The target is a ProQ/FinO domain-containing protein from an unclassified Methylosinus.

Target sequence: MPDAVSFPPGAVADRRERRLAVHARHVRRILCERFPLAFRGRGANKPPLKIGIGHDVQLAMPELPPIALVAALRDYASGPTYCRNLTAGAQRIGLDGEPAGQVSAAEADQAAFRMAVFRKNAAACASPAQEKGEEI

Starting nanobody sequence: QVQLQESGGGLVQAGGSLRLSCAASGNTSSIKIMGWYRQAPGKEREFVAGINDDLTHYADSVKGRFTISRDNAKNTVYLQMNSLKPEDTAVYYCAAGLSYYYFDYWGQGTQVTVSS

The two are predicted to dock like this:
């Protein structure tokens, strides 16, 4: 199942979502430091990750709050440096950097839709600023 | 919060057509993307089509046969399915996303059965 939860920007939700976004970036730094074979830094090319890698992280770092981990993984996987690599048959990697499955044709079709929307919004200059600039 | 309700599913002969509808209610002004997924028995749920404003995108297996469209005044998205094949048999789910990257809300699904 695709990750079904996202936290959009909004007036009342802004404070909660800004706090979660700050936590998401902090958790991403932790993931890159603890699992450098899987998680790449901001702006770097990001190989597809194992389906269920969040569970593996929770087992290795049970102190991470699950909601913050989910937000970090969504933030990591939301931009073009990750999505452009979701092509059919592309190898996924686990926490140890080893092969852990492949990108299916259906997943690649979804990623292509996401890339098309991203490119349209970047070209239009009328972007939601954080989503537009996050991975470019 | 957004609620999605699919309709228009049913039984149809191969080569036939169906039009699915998905009505969105609740906080619909925040929706950025909408789309359709399907899940056949014993298979993973798969992307079928997505729409953002006038931008549309289709899975390769349905290109040329299916058309997604949106009526923003009604907060409704449609999937026109033509030249239906038995392999199109599945539960079809409407999905909506509040960001450009994720589908956050899902309908309950509507069954489409294509008999040969």
């Amino acid at each position: 199942m695709p990750d079904a939860v996202s936290f959009p920007p909004g007036a009342v939700a802004d404070r909660r979502e800004r706090r979660l976004a700050v936590h998401a970036r902090h958790v991403r730094r932790i993931l890159c430091e603890r699992f450098p074979l899987a998680f790449r830094g901001r702006g770097a090319n990001k190989p597809p990750l194992k389906i269920g890698i969040g569970h593996d992280v929770q087992l290795a770092m049970p102190e991470l709050p699950p909601i913050a981990l989910v937000a970090a993984l969504r933030d990591y996987a939301s931009g073009p440096t990750y999505c452009r690599n979701l092509t059919a048959g592309a190898q996924r990697i686990g926490l140890d950097g080893e092969p852990a499955g492949q990108v299916s044709a259906a997943e690649a079709d979804q990623a292509a839709f996401r890339m098309a929307v991203f490119r349209k919004n970047a070209a239009a200059c009328a972007s939601p600023a954080q989503e537009k600039g996050e991975e470019i | 919060q957004v609620q999605l309700q699919e309709s228009g599913g049913g039984l149809v002969q191969a080569g036939g057509s169906l039009r699915l509808s998905c009505a969105a209610s609740g906080n619909t002004s925040s929706i950025k993307i909408m789309g359709w997924y399907r899940q056949a028995p014993g298979k993973e749920r798969e992307f079928v089509a997505g729409i953002n404003d006038d931008l549309t995108h289709y899975a390769d297996s349905v290109k040329g046969r299916f058309t997604i469209s949106r009526d923003n005044a009604k907060n409704t998205v449609y999937l026109q399915m033509n030249s239906l094949k038995p392999e199109d048999t599945a539960v079809y789910y409407c999905a909506a996303g509040l960001s450009y990257y994720y589908f956050d809300y899902w309908g309950q699904g509507t069954q489409v059965t294509v008999s040969s």

All structures and changes in binding described here are computed predictions, and none has been checked by experiment.

The first design, Asp104Leu in the nanobody's CDR3 (numbered sequentially along the chain), ranks about level with the start, which remains the running best. The aspartate has no stable partner, whereas leucine rests against target Pro9. The pose shifts and binder Tyr102 loses its hydrogen bond to the backbone of target Arg74, so gains and losses may cancel.

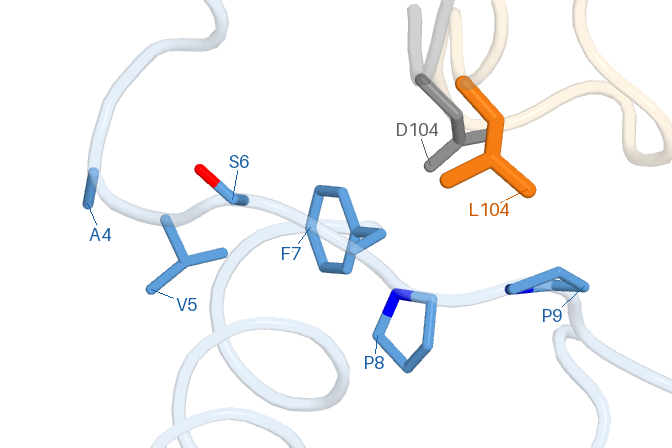
Asp104Leu near target Pro8 and Pro9, with the old side chain gray, the new one orange and target residues blue. Here and below, any dashes link polar atoms that lie close in one sampled model; the description keeps to bonds found in a majority of the models.

Phe103Thr, also in CDR3, leaves predicted affinity essentially unchanged and is not kept. Threonine gives up the ring's contact with target Phe113, perhaps offset by a new salt bridge from binder Asp104 to target Arg74.

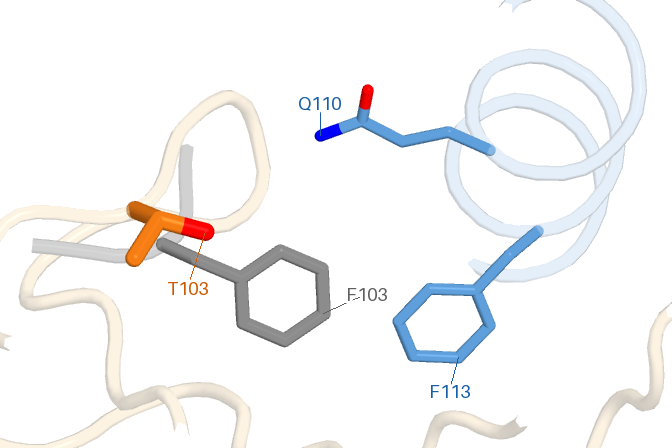
Phe103Thr beside target Gln110 and Phe113.

With Gly50Met in CDR2, the design ranks lower. Glycine only grazes target Phe113, and there may be no room for a long side chain, although the variant cannot be placed reliably enough to tell.

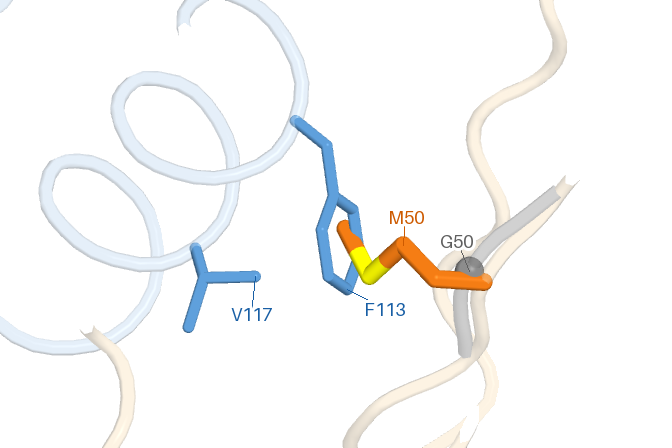
Gly50Met, laid onto the earlier pose, near target Phe113 and Val117.

Asp53Trp/Leu55Gln/Tyr101Lys ranks far lower and yields no dependable pose. It removes the acid that pairs with target Lys120, a leucine lying along the same helix, and a ring that meets target Ser78 and Phe118. Any of these losses could matter.

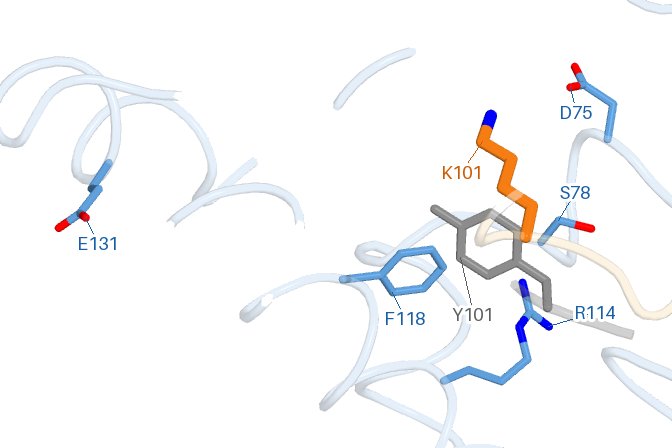
Tyr101Lys with target Ser78, Arg114 and Phe118.

Predicted affinity is higher for Phe103Trp, which becomes the running best. Both rings lie against target Phe113, but the indole offers a broader surface. The pose also adjusts, bringing binder Ile33 onto target Val117 and binder Tyr100 onto target Phe118, so the benefit may be partly indirect.

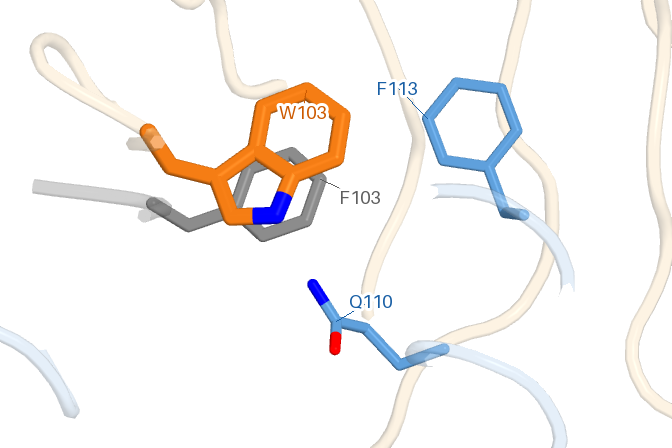
Phe103Trp beside target Gln110 and Phe113.

Added to Trp103, Ile51Thr/Asn52Tyr/Tyr101Arg ranks higher and is carried forward. Position 51 hardly reaches the target in either form. Tyr52 keeps the hydrogen bond to target Asn121 and exchanges those to Lys120 for packing, while Arg101 adds a hydrogen bond to target Ser78 and retains the backbone bond to Arg114. In the shifted pose, binder Asp54 takes over the Lys120 salt bridge from Asp53. No single substitution can be credited.

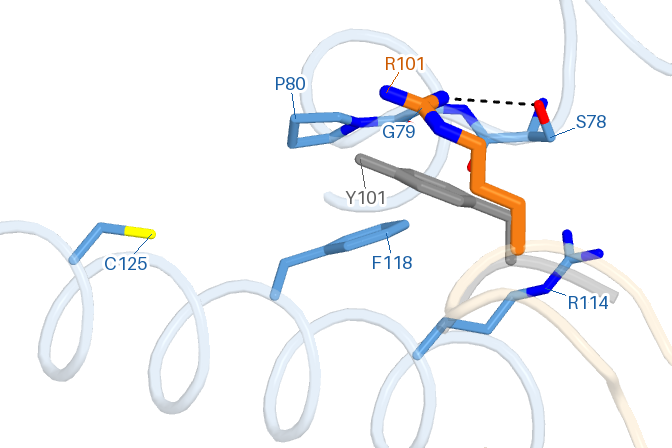
Tyr101Arg among target Ser78, Gly79, Arg114 and Phe118.

Tyr52Phe/Asp104Asn/Tyr105His roughly ties with the running best, which stands. Phe52 loses the hydrogen bond to target Asn121 but still covers Val117 and Lys120, suggesting that the ring matters more than its hydroxyl. Binder positions 104 and 105 make no lasting contact before or after.

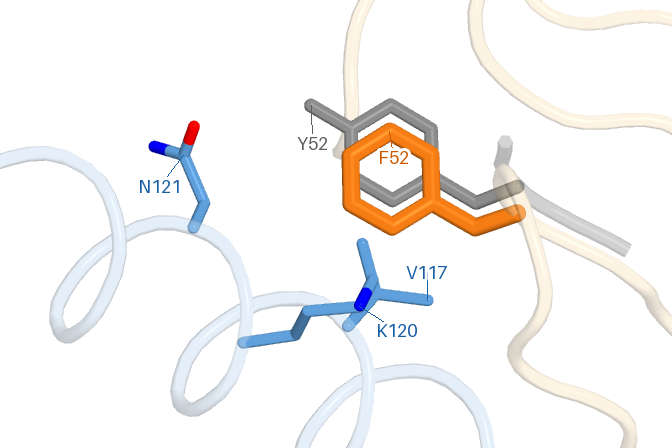
Tyr52Phe against target Val117, Lys120 and Asn121.

For Leu55Gln/Ala59Gly/Tyr102Trp, predicted affinity is far lower. In CDR2, polar Gln55 lets go of target Phe113 and Ala116, and Gly59 nearly loses target Asp109. Trp102 still lies on target Arg74 and Ser78 but lacks tyrosine's hydrogen bond to the serine. New salt bridges in the altered pose apparently do not compensate.

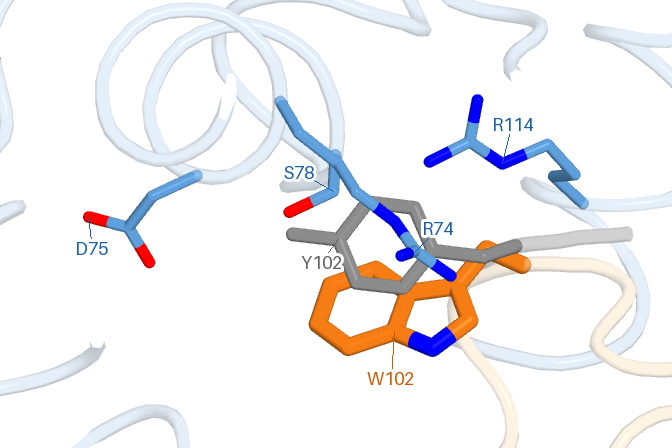
Tyr102Trp with target Arg74, Asp75, Ser78 and Arg114.

Tyr100Leu, in CDR3, ranks higher and becomes the running best. Tyrosine touches target Val117 and hydrogen-bonds to Asn121. Leucine forgoes that bond but sits among Val117, Phe118 and Asn121, with its backbone bonded to target Arg114. A compact aliphatic side chain probably fits this largely nonpolar patch better.

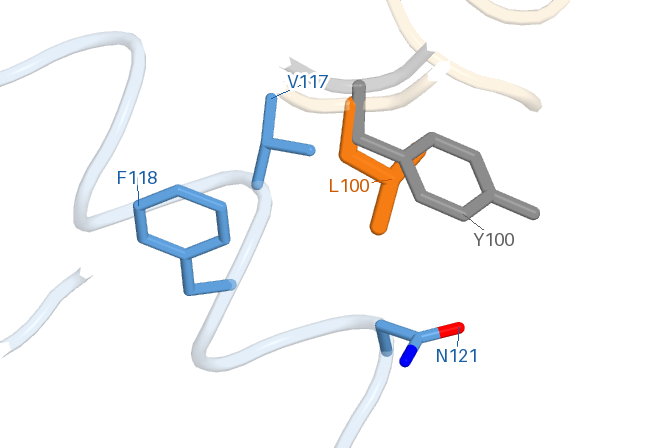
Tyr100Leu among target Val117, Phe118 and Asn121.

Tyr52Arg sharply lowers predicted affinity. Of the tyrosine's target partners, Val117, Lys120 and Asn121, arginine keeps only the valine, and binder Asp53 also comes away from Lys120. Losing the ring and placing a positive charge near the lysine are both plausible costs.

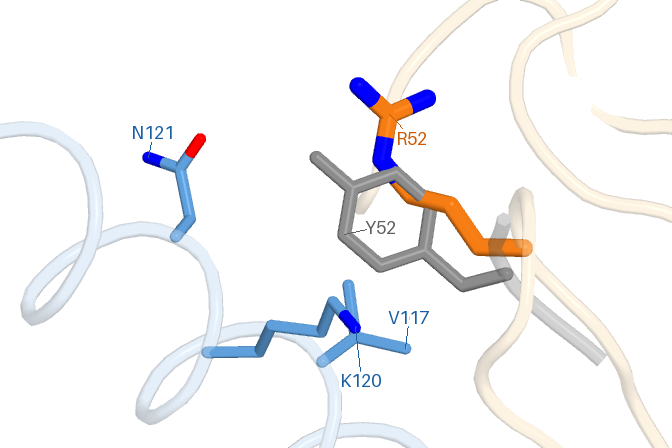
Tyr52Arg near target Val117, Lys120 and Asn121.

The design bearing Tyr52Asn/His57Tyr/Tyr102Leu ranks far lower. Tyr57 extends to target Ala116, but Asn52 holds only target Val117, and Leu102 scarcely reaches target Arg74 and Ser78. The hydrogen bonds to Ser78 from binder positions 101 and 102 both disappear. With two loops losing contacts, the cost cannot be apportioned.

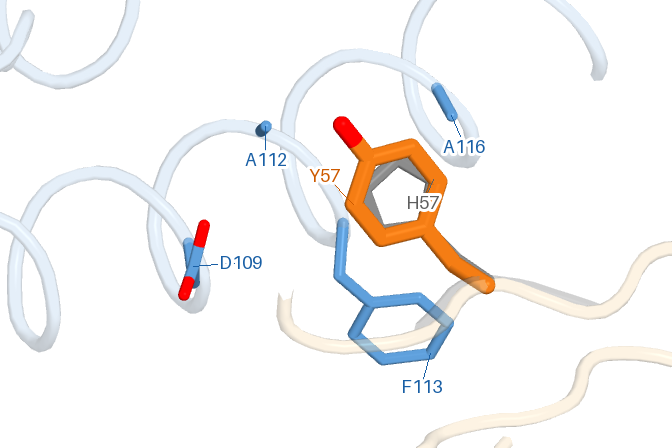
His57Tyr beside target Ala112, Phe113 and Ala116.

Asp54Glu/Arg101Tyr/Tyr102Ile also ranks far below the running best. Glu54 preserves the salt bridge to target Lys120, and Tyr101 still contacts target Ser78 and Phe118, but Ile102 touches only target Arg74. Again both hydrogen bonds to Ser78 are gone, which may account for some of the fall.

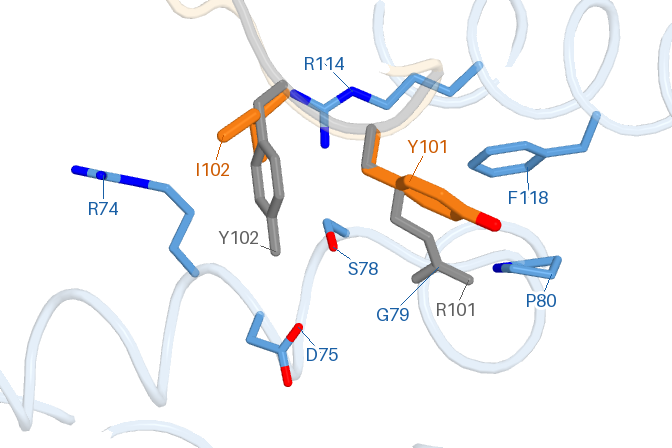
Arg101Tyr/Tyr102Ile around target Arg74, Ser78, Arg114 and Phe118.

With Gly97Leu/Arg101Gly/Trp103Phe, predicted affinity is much lower. Leu97, like the glycine, finds no stable partner. Gly101 abandons target Ser78, Arg114 and Phe118, and the ring at 103 moves from target Phe113 to Glu17 as the pose changes. Together the substitutions seem to unseat CDR3.

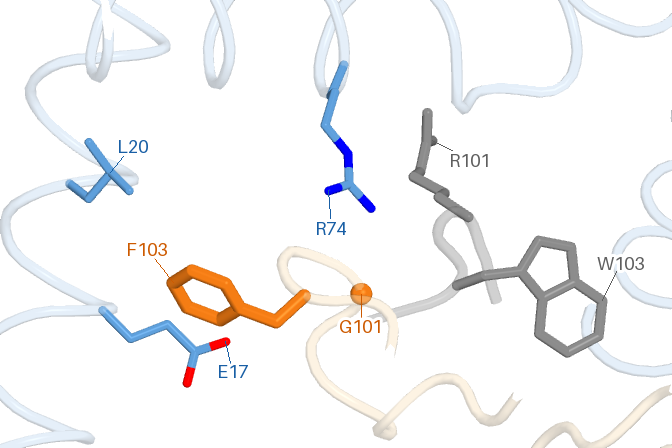
Arg101Gly/Trp103Phe near target Glu17, Leu20 and Arg74, with the old binder laid onto the new pose.

Arg101Asn on its own ranks lower. Asparagine still meets target Ser78 and Phe118 and bonds to the serine's backbone, but the backbone hydrogen bond to target Arg114 is lost. The longer arginine may hold the loop in a better position for that bond.

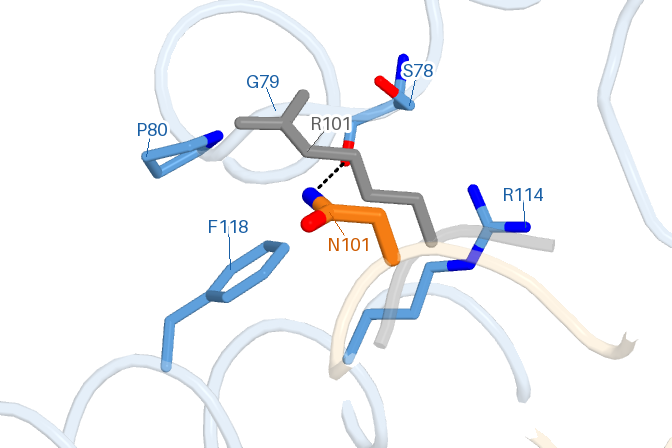
Arg101Asn with target Ser78, Arg114 and Phe118.

Leu55Tyr, in CDR2, gives a far lower predicted affinity. Leucine lies across target Ala116, Val117 and Lys120, whereas tyrosine trades Val117 for Phe113. A large, rigid ring may fit this stretch of helix poorly.

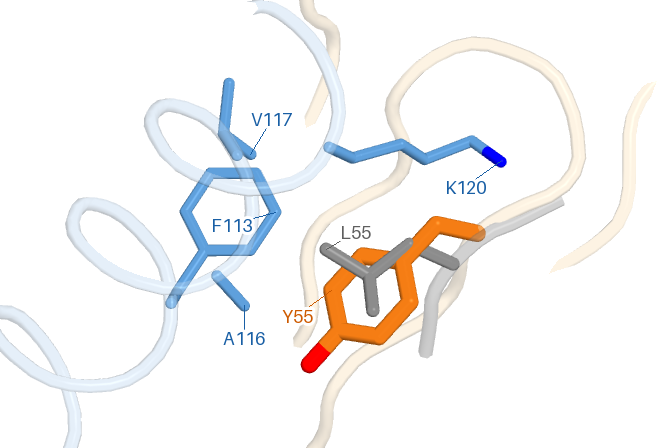
Leu55Tyr against target Phe113, Ala116, Val117 and Lys120.

His57Tyr alone makes no appreciable difference to the ranking and is not adopted. Both rings contact target Ala112 and Phe113, and tyrosine's added reach to Ala116 brings no evident benefit. The earlier fall with Tyr52Asn/His57Tyr/Tyr102Leu therefore probably comes from one or both of its other substitutions.

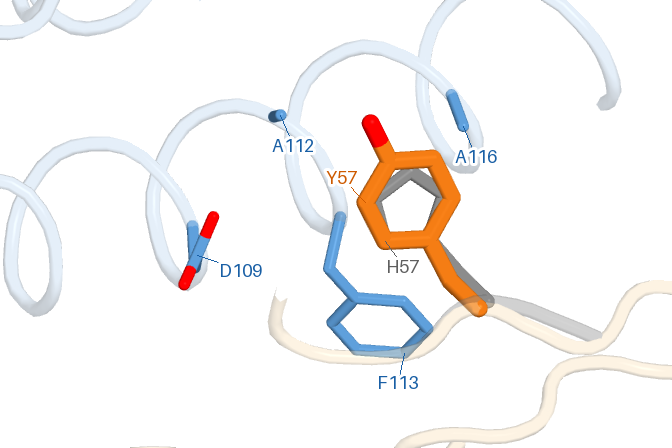
His57Tyr with target Asp109, Ala112, Phe113 and Ala116.

Leu55Phe ranks far lower. Phenylalanine keeps all of leucine's partners and adds target Phe113, so its own contacts do not explain the result. The pose shifts, however, and binder Asp53 leaves target Lys120, consistent with a ring being too bulky here.

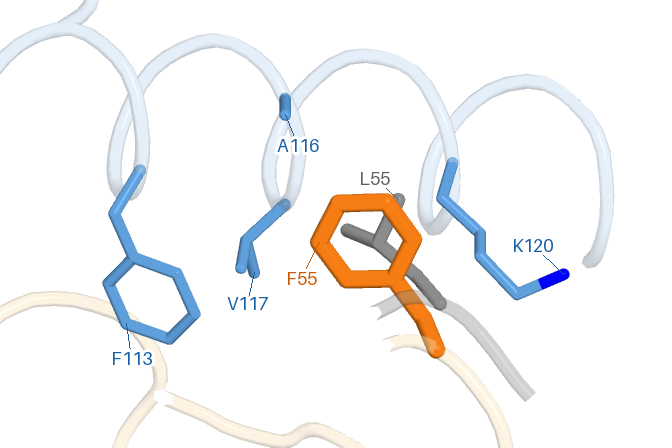
Leu55Phe against target Phe113, Ala116, Val117 and Lys120.

The best design overall carries Ile51Thr/Asn52Tyr/Tyr100Leu/Tyr101Arg/Phe103Trp. It ranks far higher than the start, and its interface is modelled with confidence.

Final sequence: QVQLQESGGGLVQAGGSLRLSCAASGNTSSIKIMGWYRQAPGKEREFVAGTYDDLTHYADSVKGRFTISRDNAKNTVYLQMNSLKPEDTAVYYCAAGLSLRYWDYWGQGTQVTVSS

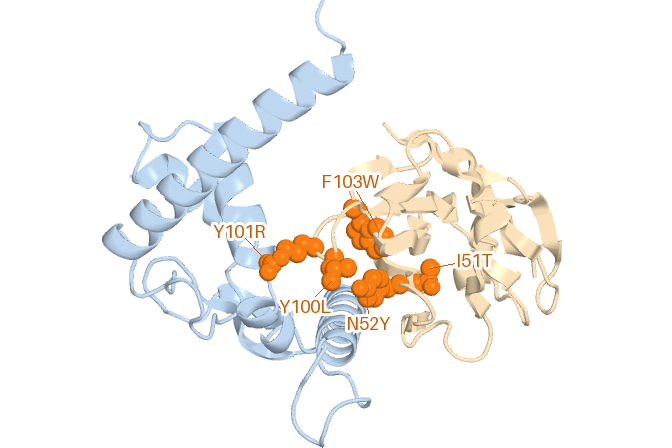
The final complex, with the target pale blue, the binder pale orange and side chains that differ from the start as orange spheres.

The predictions favor a binder that covers the target helix from Asp109 to Asn121 while also holding Arg74 and Ser78. Target Phe113 is surrounded by binder Ile33, Phe47, His57 and Trp103, with tryptophan preferred at 103 and tyrosine tolerated at 57. Framework Tyr37 hydrogen-bonds to target Gln110. In CDR2, the favored pattern is an aromatic ring at 52, leucine at 55 and an acid within reach of target Lys120. In CDR3, it is leucine at 100 against target Val117 and Phe118, followed by Arg101 and Tyr102, both hydrogen-bonded to target Ser78, although the case for Tyr102 rests on combined substitutions.

In the binder, the predictions disfavor methionine at 50, arginine at 52, aromatic rings at 55 and short side chains at 101, while the changes tried at 104 and 105 appear to matter little. Touching more target residues does not by itself raise predicted affinity, and side chains that match the size and polarity of their patch seem to fare best.